A nanobody against a rhodanese-like protein from Thermopetrobacter

The starting design was a 113-residue nanobody that met its target, a rhodanese-like domain-containing protein from unclassified Thermopetrobacter, mainly through its CDR1 and CDR3 loops.

Target sequence: MLNFFSAPGSTMSARDAHAAAKSGDIILIDIRTPNEWAKTGVPEGAKAISASDPNFLARLNELTGGDQKKKIAVICATGGRSGQVSQALRQYGWENVIDVSEGVMGNMSAPGWARSGLPLAPFNG

Starting nanobody: DVQLQASGGGSVQAGGSLRLSCVASQNLSIFFDVGWYRQVPGSQRERVALISGGRTSYAGSVEGRFTISRDNAKNSIYLQMNNLKPEDSAVYYCRAALFRDYWGQGTQVTVSS

All the structures and effects described here were computed from models of the interface, not measured. Residues are numbered sequentially along each chain, without an antibody numbering scheme.

CDR1, including Ile30 and Phe31, lay against a target loop running from Ala51 to Pro54 and the largely hydrophobic helical surface beside it. CDR3 gathered around the target's Gln84, while CDR2 reached its Gln91. Each trial made replacements in the parent sequence, the best design up to that point.

1. Replacing Ser29 with Glu in CDR1 ranked far worse. The serine had hydrogen-bonded to the backbone of target Ala51 and rested against target Ser52. Glutamate is longer and cannot donate that bond, which may be why the variant could not be placed reliably.

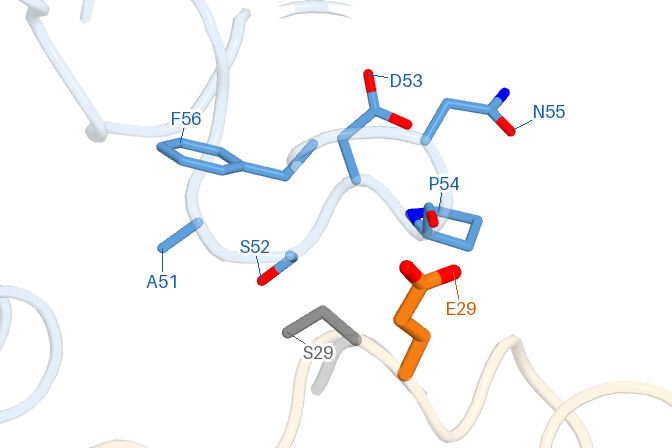
Ser29 to Glu, overlaid on the parent's pose near target Ala51 and Ser52, with the old side chain gray, the new one orange and target residues blue. Only one of the repeated predictions is pictured each time, with dashes for its possible hydrogen bonds; a bond that most other predictions lack is treated as absent in the text.

2. Phe31 to Tyr, also in CDR1, was expected to give a far weaker binder. The phenylalanine had nestled among target Ala51, Phe56, Val85, Ala88 and Leu89, its backbone bonding to Gln84. The variant's pose was uncertain; such a greasy pocket may offer a hydroxyl neither room nor a partner.

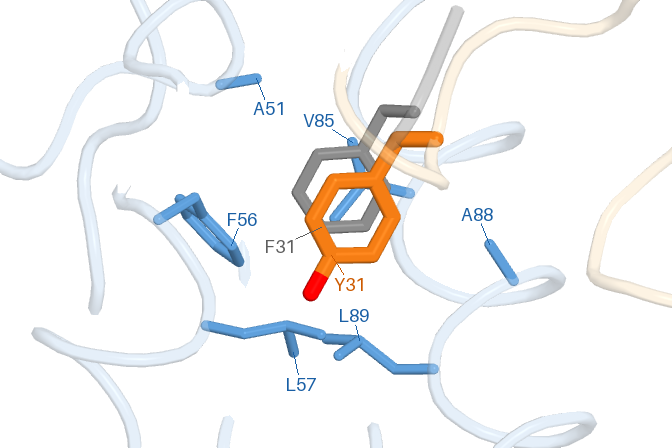
Phe31 to Tyr among target Ala51, Phe56, Val85 and Leu89.

3. With Ser29 to Ala and, in CDR3, Phe99 to Ile, predicted affinity was far lower. Alanine lacked the hydroxyl that had bonded to target Ala51, and isoleucine replaced a ring lying against target Gly80 and Arg81. No dependable pose emerged, and either replacement could have been responsible.

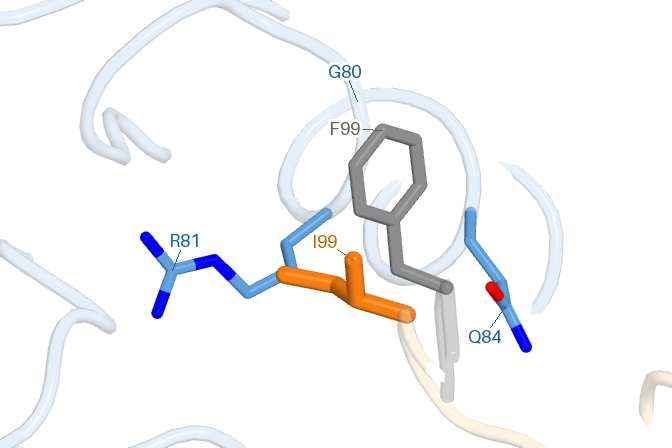
Phe99 to Ile, overlaid on the parent's pose near target Gly80, Arg81 and Gln84.

4. Phe31 to Ile ranked far worse, with no clear placement on the target. Isoleucine is hydrophobic but shorter and branched, so the pocket by target Phe56 and Leu89 seemed to require shape as well as nonpolar character.

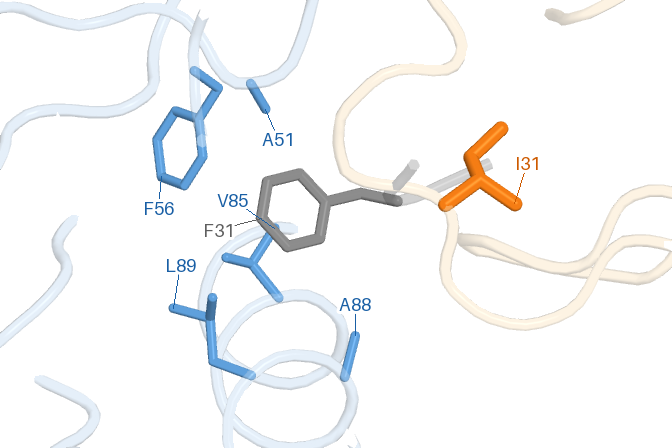
Phe31 to Ile beside target Phe56, Val85 and Leu89.

5. Phe31 to Trp was predicted to bind far more weakly, and its position was unresolved. Tryptophan kept an aromatic surface, but its double ring was probably too large for the space between target Phe56 and Ala88.

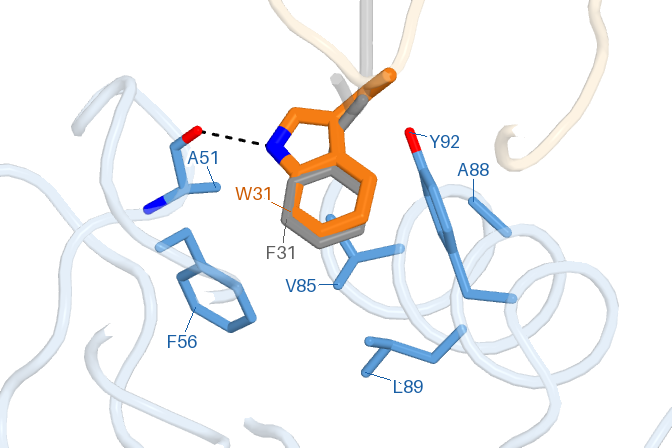
Phe31 to Trp among target Phe56, Ala88, Leu89 and Tyr92.

6. Asp33 to Glu in CDR1, with Ala97 to Val in CDR3, ranked far worse. The aspartate had only grazed target Gln84, while the alanine's backbone had bonded to it. Added bulk may have crowded that glutamine, though the model was too uncertain to tell.

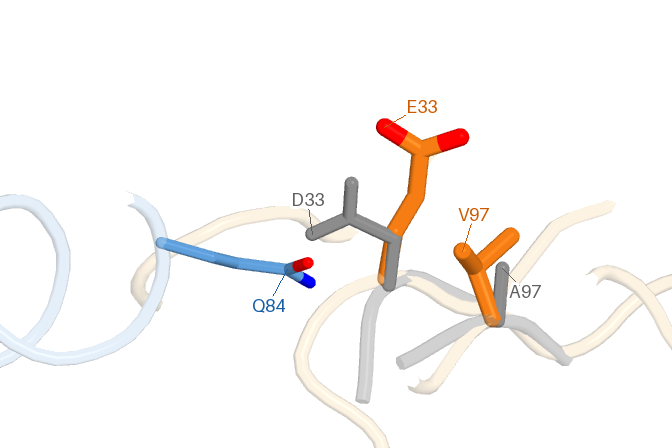
Asp33 to Glu and Ala97 to Val, overlaid on the parent's pose around target Gln84.

7. For Phe31 to Asn with Ala97 to Leu, predicted affinity was far lower and the pose unreliable. A small polar amide replaced the ring in the target's hydrophobic pocket, and a larger side chain arrived beside target Gln84. Either could have hurt.

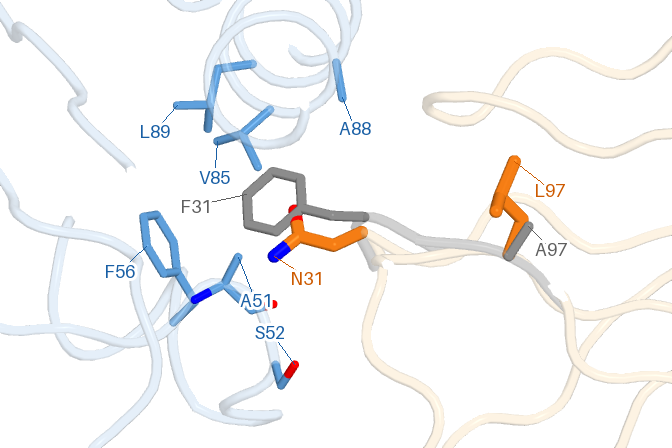
Phe31 to Asn and Ala97 to Leu, overlaid on the parent's pose near target Ala51, Phe56 and Val85.

8. Phe31 to Leu and Phe32 to Val together were expected to make a far weaker binder. CDR1 lost both the pocket-filling ring and one that had brushed target Ser52, and no convincing pose was found. The result matched the other Phe31 replacements without isolating leucine's effect.

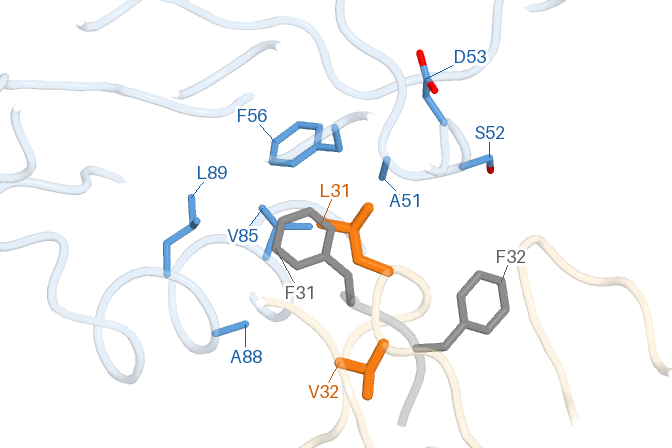
Phe31 to Leu and Phe32 to Val near target Ser52, Phe56 and Val85.

9. Ile30 to Glu, paired with Arg55 to Leu in CDR2, ranked far worse. The isoleucine had leaned on target Leu57 and Tyr92, and the arginine on target Gln91. A charge against that nonpolar patch was a plausible cost, but the pose was doubtful and the replacements were not separated.

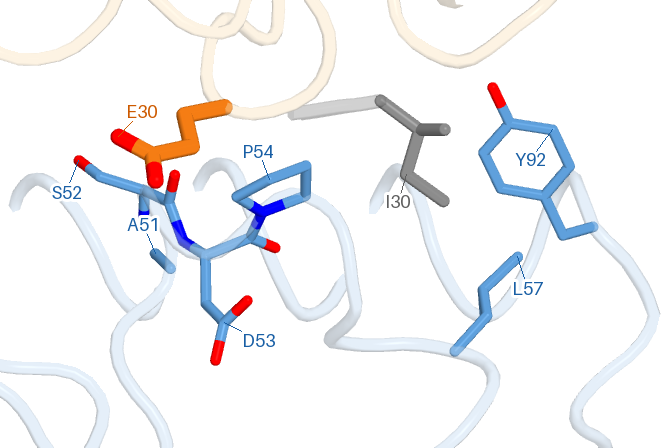
Ile30 to Glu, overlaid on the parent's pose near target Leu57 and Tyr92.

10. Asp33 to Ser ranked about the same, so the starting design remained the parent sequence. The faint contact with target Gln84 disappeared. Nearby, binder Ile30 gained a backbone bond to target Tyr92 but left Leu57, and binder Phe31 lost its bond to Gln84. The aspartate appeared dispensable.

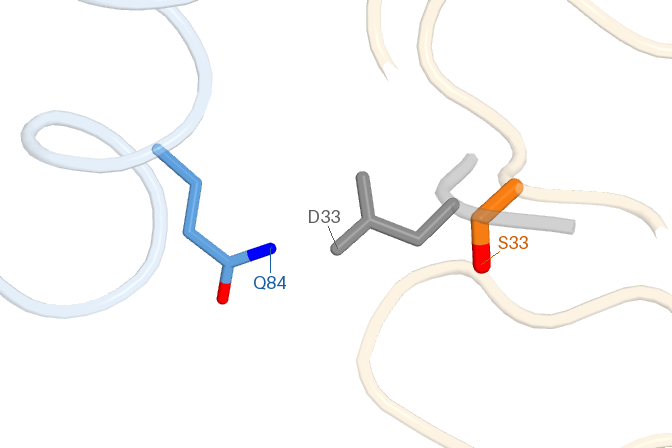
Asp33 to Ser near target Gln84.

11. Gly54 to Lys in CDR2 was predicted to bind more tightly and was carried forward. The glycine had only skimmed target Tyr92. The lysine lay against that residue and made a backbone hydrogen bond with target Gln91. Its long methylene chain probably suited the aromatic ring, extending the interface at this edge.

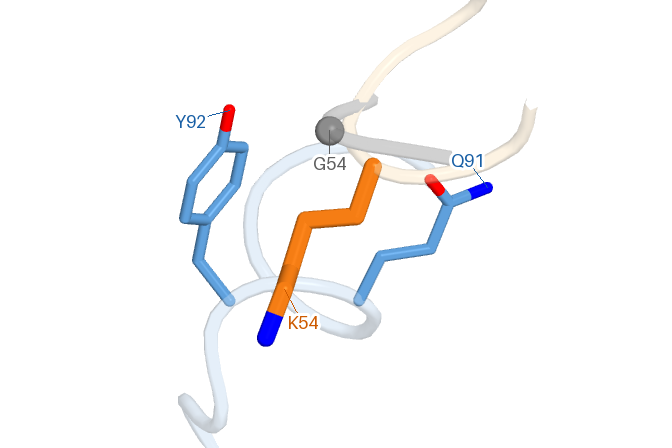
Gly54 to Lys beside target Gln91 and Tyr92.

12. With Asn27 to Val in CDR1 and Ala97 to Ser, predicted affinity was higher, and both joined the parent sequence. Valine kept asparagine's contact with target Pro54, perhaps as a better match for its nonpolar ring. Serine preserved the backbone bond to target Gln84, and binder Arg55 settled back against target Gln91. Neither replacement could be credited alone.

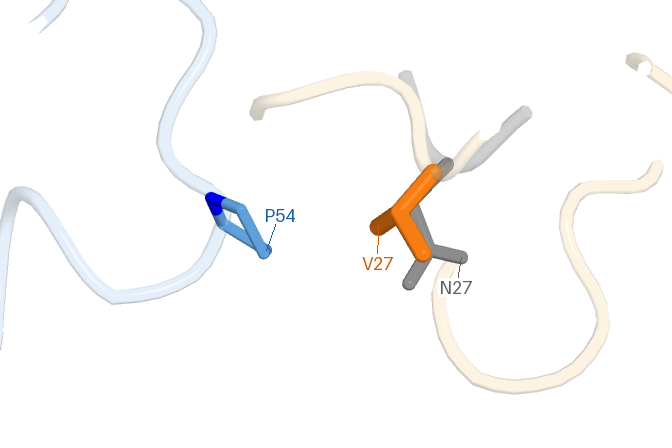
Asn27 to Val against target Pro54.

13. Phe99 to Ala and Asp101 to Ser, both in CDR3, ranked better and were kept. Alanine still met target Gly80 and Arg81 and retained the backbone bond to Gln84, so the ring was apparently unnecessary. Position 101 had no lasting target contact before or after. The contacts did not explain the gain.

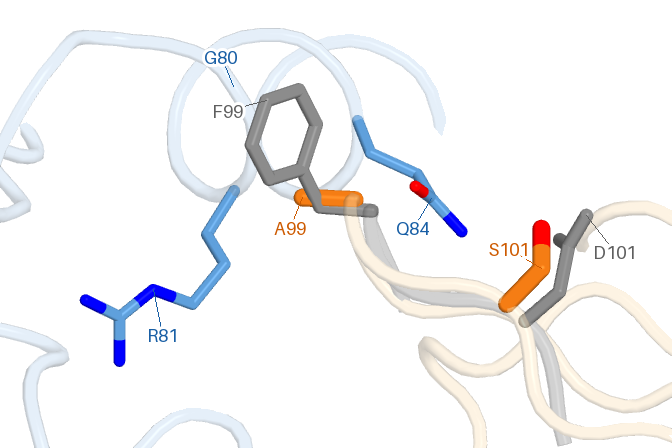
Phe99 to Ala and Asp101 to Ser, with target Gly80, Arg81 and Gln84.

14. Ser29 to Arg with Phe31 to Tyr was expected to be a far weaker binder than the updated parent sequence, and could not be positioned with confidence. The tyrosine had already ranked poorly alone, so little could be learned about arginine replacing the short hydroxyl at target Ala51.

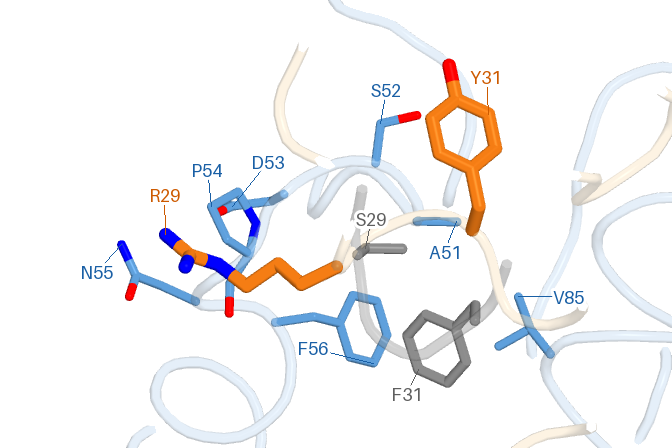
Ser29 to Arg and Phe31 to Tyr, overlaid on the parent's pose near target Ala51, Ser52 and Phe56.

15. Leu98 to Trp in CDR3 gave far lower predicted affinity. Tryptophan kept leucine's contacts with target Ala51, Arg81 and Gln84 and added Val85. However, binder Val27, Ser29 and Ala99 drew away from target Pro54, Ser52 and Gly80, respectively. The larger ring seemed to gain its contact by displacing its neighbors.

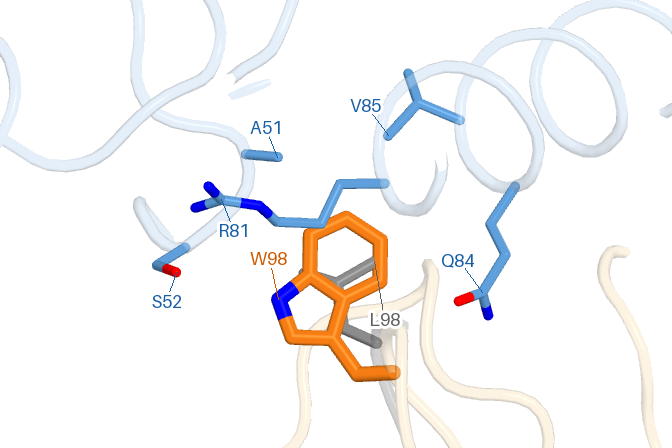
Leu98 to Trp among target Ala51, Arg81, Gln84 and Val85.

16. Ser29 to Ile, with binder Ser52 to Asp in CDR2, ranked far worse and yielded no trustworthy pose. Isoleucine could not supply serine's bond to target Ala51, and aspartate put a charge at a position just within reach of target Gln91. Their shares of the loss were unclear.

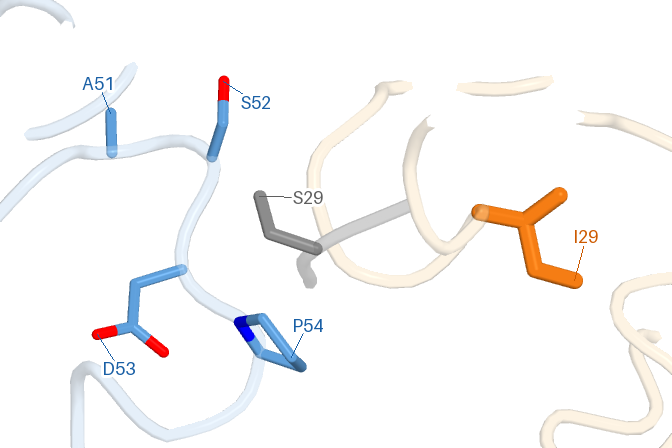
Ser29 to Ile, overlaid on the parent's pose beside target Ala51 to Pro54.

17. Gly53 to Phe in CDR2, with Ser97 to Tyr, was predicted to bind more weakly. Where glycine had made only glancing contacts, phenylalanine spread over target Gln84, Gln87, Ala88 and Gln91. Tyrosine kept the backbone bond to Gln84 and also pressed against it. Yet binder Lys54 lost its bond to Gln91 and binder Arg55 its contact there, suggesting that the added bulk shifted CDR2.

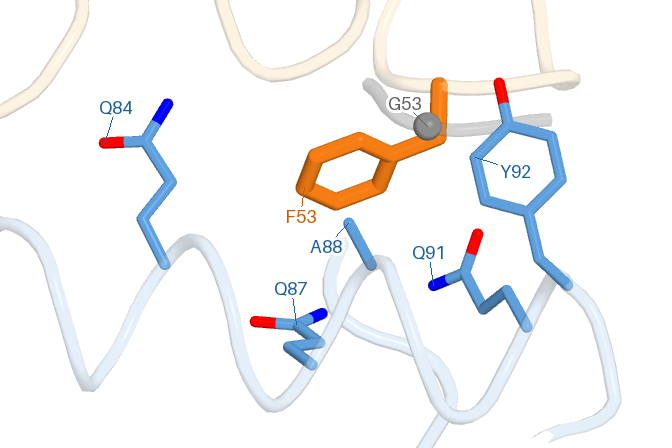
Gly53 to Phe over target Gln84, Gln87, Ala88 and Gln91.

18. Binder Ser52 to Asp with Arg55 to Leu ranked far worse. Aspartate still just grazed target Gln91 and leucine still rested on it, so the contacts offered no explanation. Making CDR2 less positively charged might have mattered.

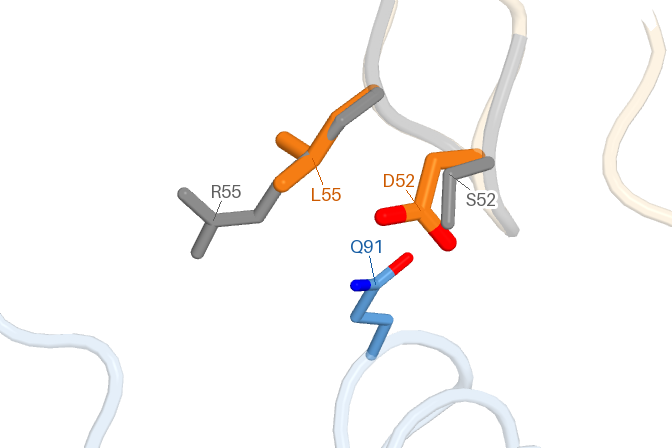
Ser52 to Asp and Arg55 to Leu near target Gln91.

The best design was the one from trial 13, carrying Asn27 to Val, Gly54 to Lys, Ala97 to Ser, Phe99 to Ala and Asp101 to Ser. It ranked far better than the start, with a confidently modelled interface.

Final nanobody: DVQLQASGGGSVQAGGSLRLSCVASQVLSIFFDVGWYRQVPGSQRERVALISGKRTSYAGSVEGRFTISRDNAKNSIYLQMNNLKPEDSAVYYCRASLARSYWGQGTQVTVSS

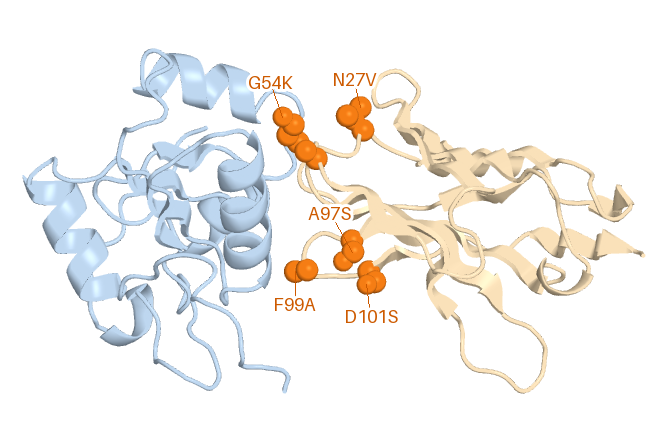
The final complex, with the target pale blue, the binder pale orange and side chains that differ from the start as orange spheres.

For this target, the predictions favored a precisely fitted CDR1. Binder Phe31 filled the hydrophobic pocket, and every design that replaced it ranked far worse. Beside it, they favored a small hydrogen-bond donor at 29 for target Ala51, with nonpolar Ile30 against target Leu57 and Tyr92 and Val27 against target Pro54, although those two were never changed alone. In CDR2, they favored Lys54 along target Tyr92, with Ser52, Gly53 and Arg55 retained. In CDR3, they favored medium-sized Leu98 between small residues at 97 and 99, whose backbones bonded to target Gln84. The choices to avoid were a different shape at 31, glutamate at 29, and large rings that added contacts of their own while the neighboring ones were lost.